A tryptophan sits on a loop of bacterial dihydropteroate synthase, an enzyme of folate synthesis. Its broad aromatic ring is the most distinctive feature of the site we are looking at, and our binder is a nanobody of 119 residues placed against it. All the structures and binding effects you will meet here are predicted by computer, and none has been measured at the bench.

Here is the target: MTRTKIMGILNVTPDSFSDGGKYNTVESAVQRAEEMIAEGVDIIDIGGISTRPGYEEITVDEEMQRVIPVVKALTKLDVKLSVDTYRSEVAEAVMDLGVEMINDQWAGIYDERIFDVVAKYHGEIVFDA

And here is the starting nanobody: QVQLVESGGGLVQAGGSLRLSCAASGSIFSSSVLGWYRQAPGKQRELVAAINIGGETKYADSVKGRFTISRDNAKNTVYLQMNSLKPGDTAVYYCNLRSVRIGELGSYWGQGTQVTVSS

Computed backbone of the complex, before any changes:
Amino acid sequence: MTRTKIMGILNVTPDSFSDGGKYNTVESAVQRAEEMIAEGVDIIDIGGISTRPGYEEITVDEEMQRVIPVVKALTKLDVKLSVDTYRSEVAEAVMDLGVEMINDQWAGIYDERIFDVVAKYHGEIVFDA
Amino acid sequence: QVQLVESGGGLVQAGGSLRLSCAASGSIFSSSVLGWYRQAPGKQRELVAAINIGGETKYADSVKGRFTISRDNAKNTVYLQMNSLKPGDTAVYYCNLRSVRIGELGSYWGQGTQVTVSS
């Protein structure tokens, strides 16, 4: 019997709508993740890149600095993790930490190597917005 | 299987405009990422424009400010509005649709439509 899975969005960017960084520390991200789990979320989707108009694209290193510490902390929780990235270097780093799903909103158009990375780790890929 | 049918290509004078259309069969269009690619004789195929499920767009530098990609999910159609056309835009233009099926990428291409820009 299959039911609809619920994905909760966890933004770890300085421009988070909740007062521009409400979830930009590891402690606050873990607290929010625990709230999502209690609310019945099945998958937590972690994103380090702002989608707001006018924001400049950050470097791979900056994206990793935002996302990696949060991933490390959240892998300790009993919840499936997804990372929202379109860059293969970031995907590889987080999957090496145990992330099972990559959410690539560009479906490999930005960096087609992402498919090789996901296959290497026997993971899942989605194109959710 | 998804079918993609391109239309709107043709011959146009430099400075003119064309609108390309790509209609998709089936039910997966609204959950797919769409792109336009082009290939000029003797050149590699290159991305021109893409639009994701959320409506964000990406453009090749050579077409920024002149071309606009858009989608109409009700009509299962993606468009490329091409303004201020230059002879260097002459190419076969291909529509691309990318979707995910349980653990597997689907990538679908149209047959291509010729765009020729006369000087």

Residues are numbered sequentially along each chain, so the nanobody's numbers follow no antibody scheme. Our tryptophan is the target's W106. In the starting model it is surrounded by the binder's V33, from CDR1, and A50, N52, E56 and K58, from CDR2. Nearby, the target's I109 lies against the binder's A50 and framework residue L47. From CDR3, R98 forms a salt bridge with the target's E112.

The site continues along a target strand, E124 to V126, and into a loop, F127 to A129. There the binder's V100 rests on I125 and F127, and its I53 on F127 and A129. Each mutant is made from the best design so far and compared with it.

We begin with S99F, in CDR3, and this mutant ranks better than the start. The serine only grazes the target's F127, and the phenylalanine does no more, so direct contact does not explain the gain. Next door, the binder's V100 picks up a contact with the target's V126. Perhaps the larger residue helps settle the loop against the strand. We carry F99 forward.

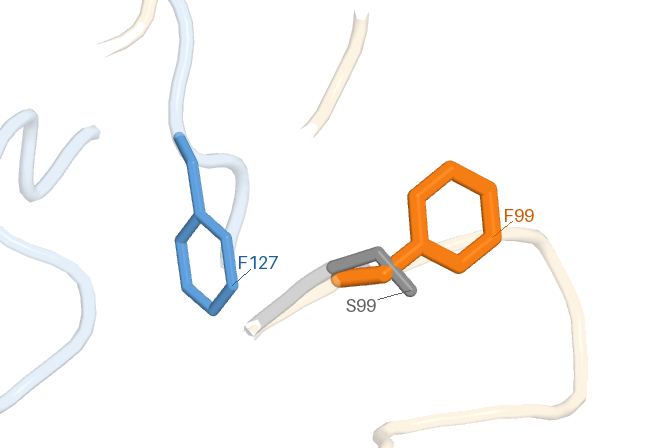
The S99F edit beside the target's F127, with the old side chain in gray, the new one in orange and target residues in blue. The close-ups each come from a single predicted structure, whose polar contacts are dashed; the text follows the consensus of the predictions, so the two can differ.

Next come two edits together, E56L in CDR2 and V100S in CDR3, and the pair ranks better. The glutamate at 56 lies against the target's W106; leucine keeps that contact and also reaches the target's T51. An uncharged, greasy side chain is a reasonable partner for an aromatic ring.

At 100, serine gives up the valine's contact with V126, stays against F127, and donates or accepts a hydrogen bond at the target's backbone, at I125. The binder's N52 also gains a hydrogen bond to the target's Q105. Either edit could be helping, and we cannot divide the credit. Both stay in the best design so far.

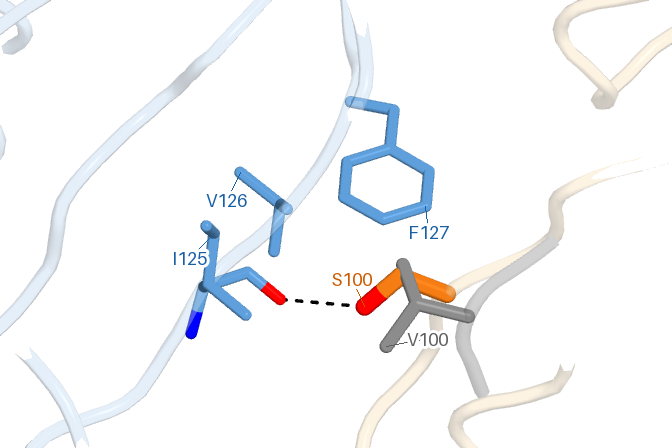
The V100S edit, shown with the target's I125, V126 and F127.

Now take I53V, in CDR2, which ranks worse. In the best design so far, the isoleucine leans on the target's F127. Valine, shorter by one carbon, loses the ring and touches A129 instead. A small alanine is probably poor compensation for an aromatic surface, so we keep isoleucine.

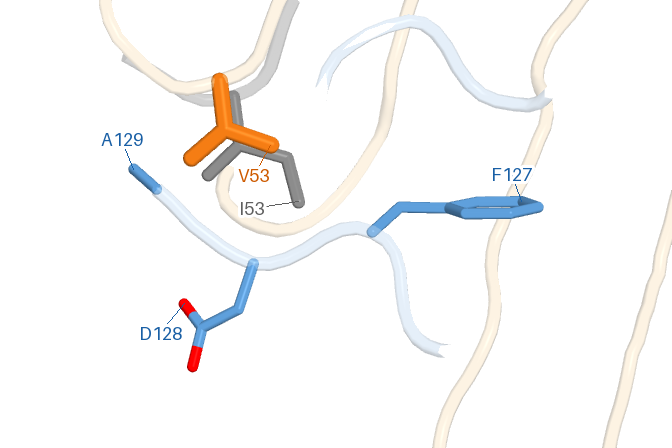
The I53V edit, with the target's F127, D128 and A129.

Combining A50W in CDR2 with S100F in CDR3 gives a mutant that ranks far worse. Before the edits, the binder's A50 fits against the target's W106 and I109, and S100 holds its hydrogen bond to the I125 backbone. Afterwards, the complex cannot be modelled with confidence, so we have no new contacts to read. Tryptophan may crowd the space at 50, and phenylalanine has no hydroxyl to replace the serine's, but this mutant cannot tell us which matters. Neither edit is kept.

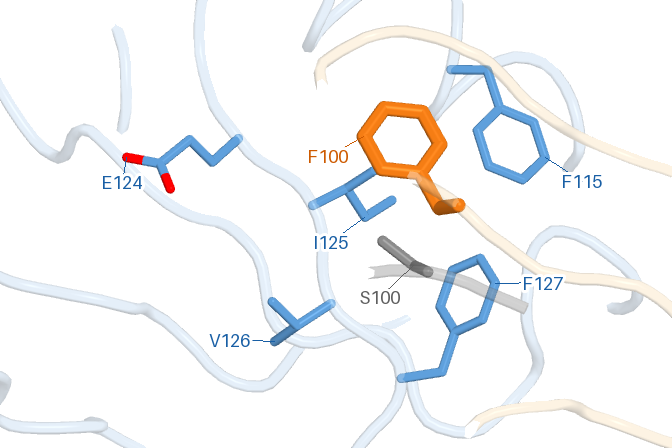
The S100F edit, with the target's F115 and the stretch from E124 to F127.

With A50S alone, the design ranks worse. Serine still touches the target's I109 but loses the alanine's contact with W106. The change in size is small, so polarity is a likely cause: a hydroxyl between two hydrophobic side chains gives up water and may get little in return. Alanine stays.

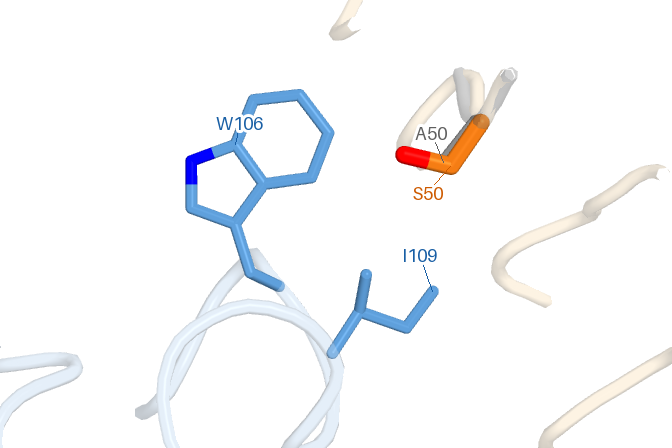
The A50S edit, shown with the target's W106 and I109.

Back in CDR3, R98W ranks far worse. Consider what the arginine does. It lies along the target's A107 and I109, makes a hydrogen bond to the A107 backbone, and pairs its positive charge with E112. With tryptophan there, no reliable arrangement of the two proteins emerges. The ring offers plenty of surface, but it has no charge and a very different shape, which may account for the loss. We keep R98.

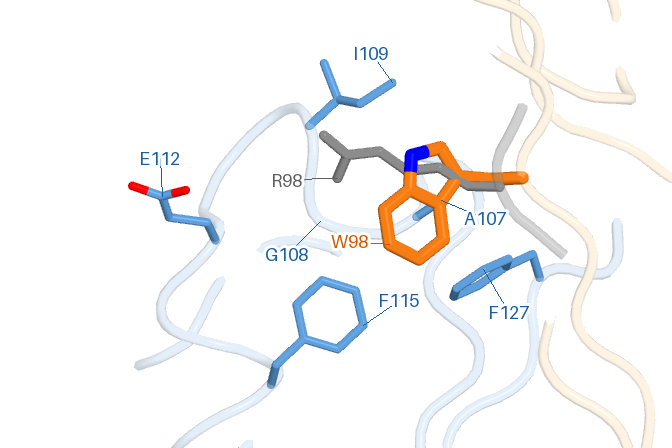
The R98W edit, with target residues including A107, I109 and E112.

The mutant carrying I53M ranks far worse. Methionine leaves the target's F127 and lies against D128 and A129. Other contacts appear: the binder's V33 meets W106, K58 meets Y110, and S100 meets V126. Notice that these additions do not rescue the design. As with valine, the contact from 53 to F127 is gone, which suggests that being hydrophobic is not enough here and that isoleucine's shape matters. The edit is dropped.

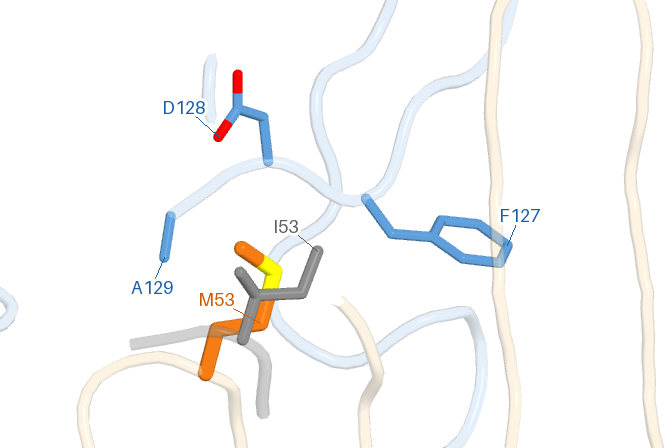
The I53M edit, shown with the target's F127, D128 and A129.

What about R98A? It ranks far worse. Alanine can make neither the salt bridge to the target's E112 nor the arginine's side-chain reach toward A107 and I109, and the model finds no convincing way to dock it. Since a small replacement fares badly just as a large one does, crowding alone is an unlikely explanation. The interface seems to depend on what arginine itself supplies, and it remains in place.

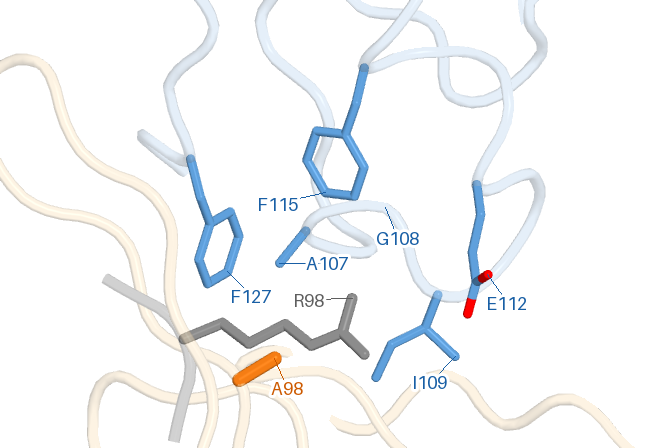
The R98A edit, with target residues including A107, I109 and E112.

Two CDR3 edits, F99L and L105G, together rank far worse. Leucine at 99 only brushes the target's F127, just as phenylalanine does. The visible change is at the binder's 105, where leucine covers the target's I125 and F127 and glycine makes no lasting contact. The hydrogen bond from the binder's S100 to I125 also disappears, although its I102 now touches the target's E124.

Losing a hydrophobic side chain while making the loop more flexible is a plausible cause, but F99L may contribute too. We take neither edit forward.

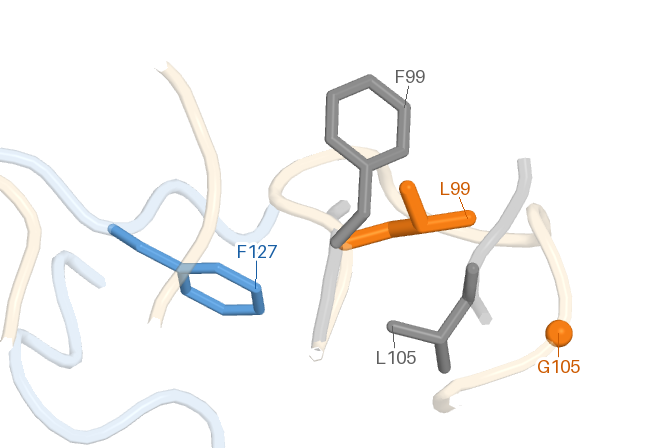
The L105G and F99L edits near the target's F127, with the old binder laid onto the new pose.

Moving to A50L in CDR2, we get a mutant that ranks far worse. The alanine's fit against the target's W106 and I109 gives way to a complex too uncertain to interpret. Leucine is hydrophobic, as those neighbours are, so size is the likely problem. Taken with serine, and consistent with the paired mutant containing tryptophan, this points to a tight, nonpolar space at 50. We stay with alanine.

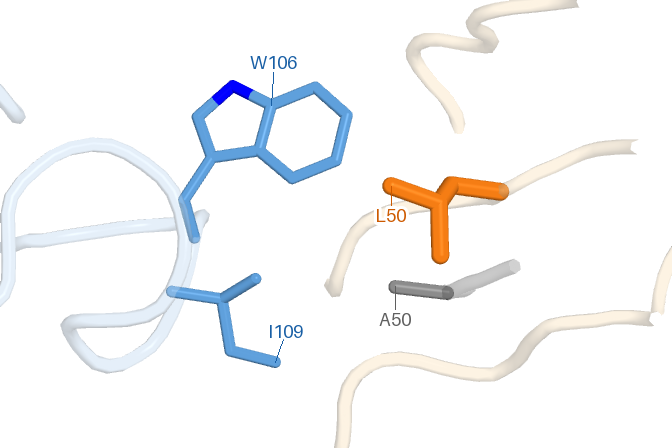
The A50L edit, shown with the target's W106 and I109.

Then we have L105P in CDR3, and it ranks better. Where leucine touches the target's I125 and F127, proline touches I125 and the helix residue F115. The binder's G103 also gains a hydrogen bond with I125, backbone to backbone.

Proline offers a compact nonpolar ring and restricts the chain's motion, so it may hold CDR3 in a shape that suits the edge of the target's strand. This becomes the best design so far.

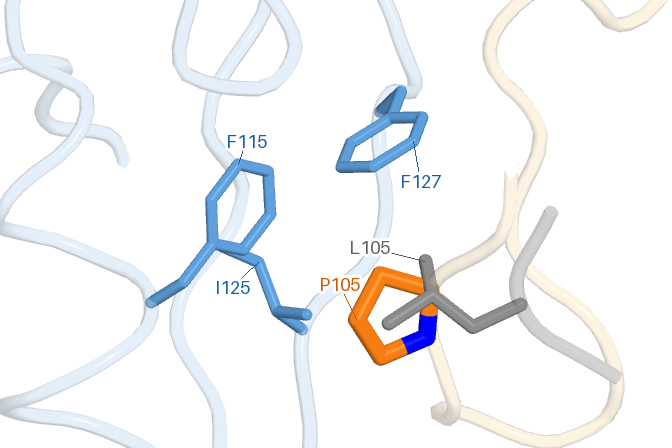
The L105P edit, with the target's F115, I125 and F127.

In CDR2, K58R ranks about the same. Lysine lies against the target's W106, and arginine keeps that contact while extending to Y110. Both have a long, positively charged side chain that can lie along an aromatic ring. The added contact brings no clear predicted benefit, so lysine stays.

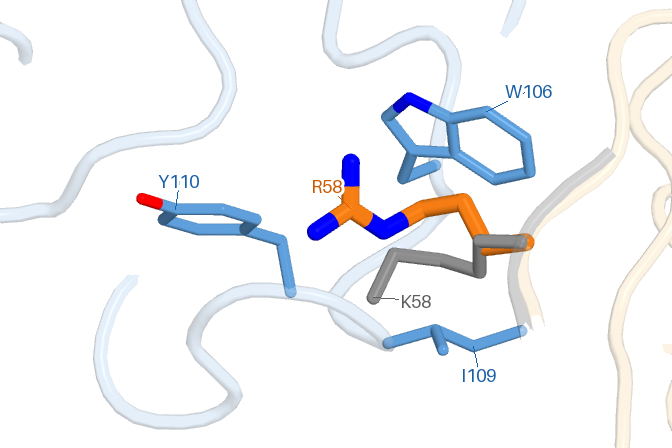
The K58R edit, shown with the target's W106, I109 and Y110.

Putting in I53P makes the design rank far worse. Proline touches the target's A129 and loses the isoleucine's contact with F127. The binder's P105 now reaches F127 and its V33 reaches W106, without making up the difference. Valine, methionine and proline all lose the same contact from 53, which supports the idea that it matters; proline may also strain the CDR2 backbone. We retain I53.

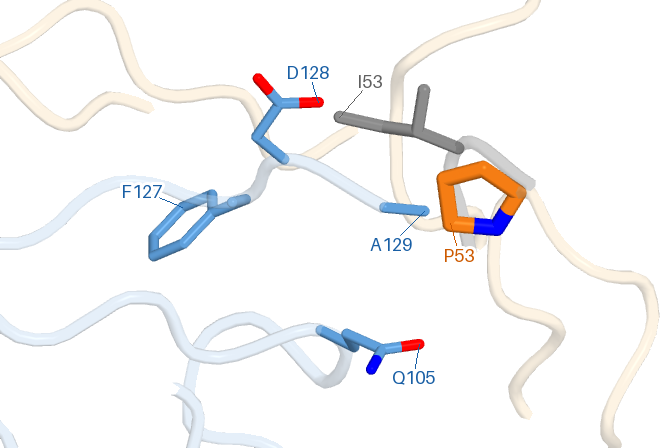
The I53P edit, with the target's Q105, F127, D128 and A129.

On its own, P105G ranks worse. The proline's contacts with the target's F115 and I125 vanish, glycine finds no stable partner, and the backbone hydrogen bond between the binder's G103 and I125 is lost. The effects spread: the binder's I53 shifts from F127 to A129, while R98 picks up F127 and S100 picks up V126.

Both mutants with glycine at 105 lose a hydrogen bond to I125. A reasonable inference is that a nonpolar side chain here helps seat the whole loop, with proline doing it better than leucine. Proline stays.

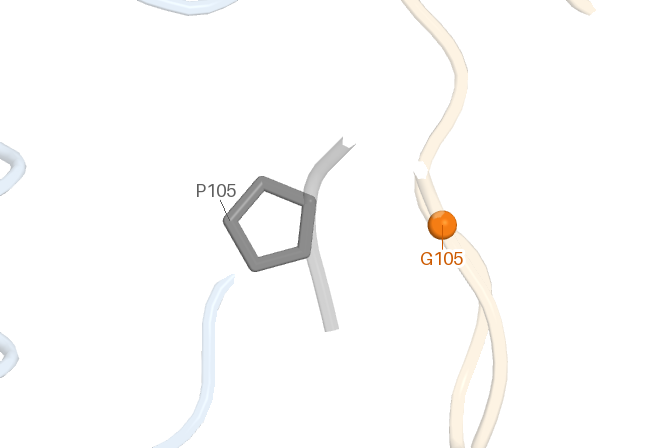
The P105G edit, with the old binder laid onto the new pose and no target residue close enough to be drawn.

For K58L, the ranking is essentially unchanged. Like arginine, leucine keeps the lysine's contact with the target's W106 and adds Y110. Removing the positive charge has no evident cost, which suggests that the carbon part of the side chain is enough here. With nothing gained, we keep K58.

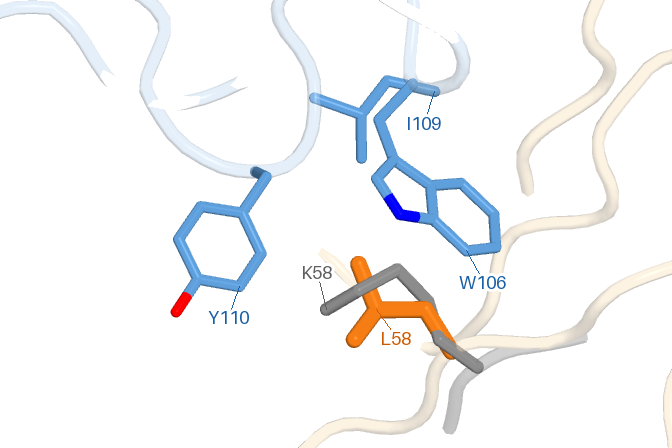
The K58L edit, shown with the target's W106, I109 and Y110.

In CDR1, V33W ranks far worse. The valine sits against the target's A107, and with tryptophan in its place there is no trustworthy model of the complex. The large ring probably cannot fit so close to the target's loop, though we have no contacts to confirm that. Valine stays.

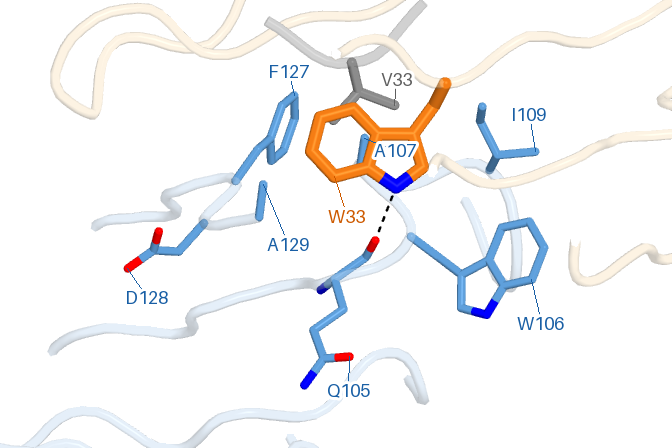
The V33W edit, with target residues including W106, A107, I109 and F127.

That leaves the L105P mutant as the best design overall. It carries E56L, S99F, V100S and L105P, ranks far better than the start, and has a confidently predicted interface.

Here is its sequence: QVQLVESGGGLVQAGGSLRLSCAASGSIFSSSVLGWYRQAPGKQRELVAAINIGGLTKYADSVKGRFTISRDNAKNTVYLQMNSLKPGDTAVYYCNLRFSRIGEPGSYWGQGTQVTVSS

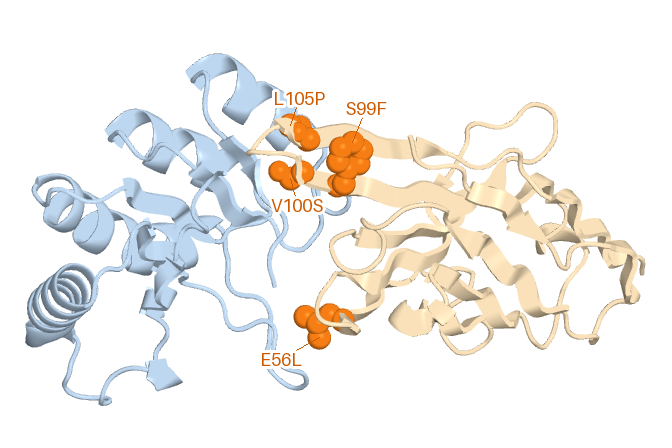
The whole final complex, with the target in pale blue, the binder in pale orange and the side chains that differ from the start as orange spheres.

So what does this target want from a binder? Around its W106 and I109, the predictions favor a close fit, with a small nonpolar alanine at the binder's 50 and a modest valine at 33, beside A107. They favor arginine at 98, where it can reach both the target's E112 and the A107 backbone, and isoleucine at 53, against F127. Position 58 is tolerant, accepting lysine, arginine or leucine.

Along the target's strand, they favor a CDR3 that hydrogen bonds to the I125 backbone through S100 and G103, with proline at 105 against F115 and I125. Leucine at 56 and serine at 100 are supported only as a pair, and phenylalanine at 99 is preferred to serine for reasons the contacts leave open.

The changes to avoid, by these predictions, are bulk at 33 or 50, a hydroxyl at 50, loss of the arginine at 98, replacements at 53 that let go of F127, and glycine at 105.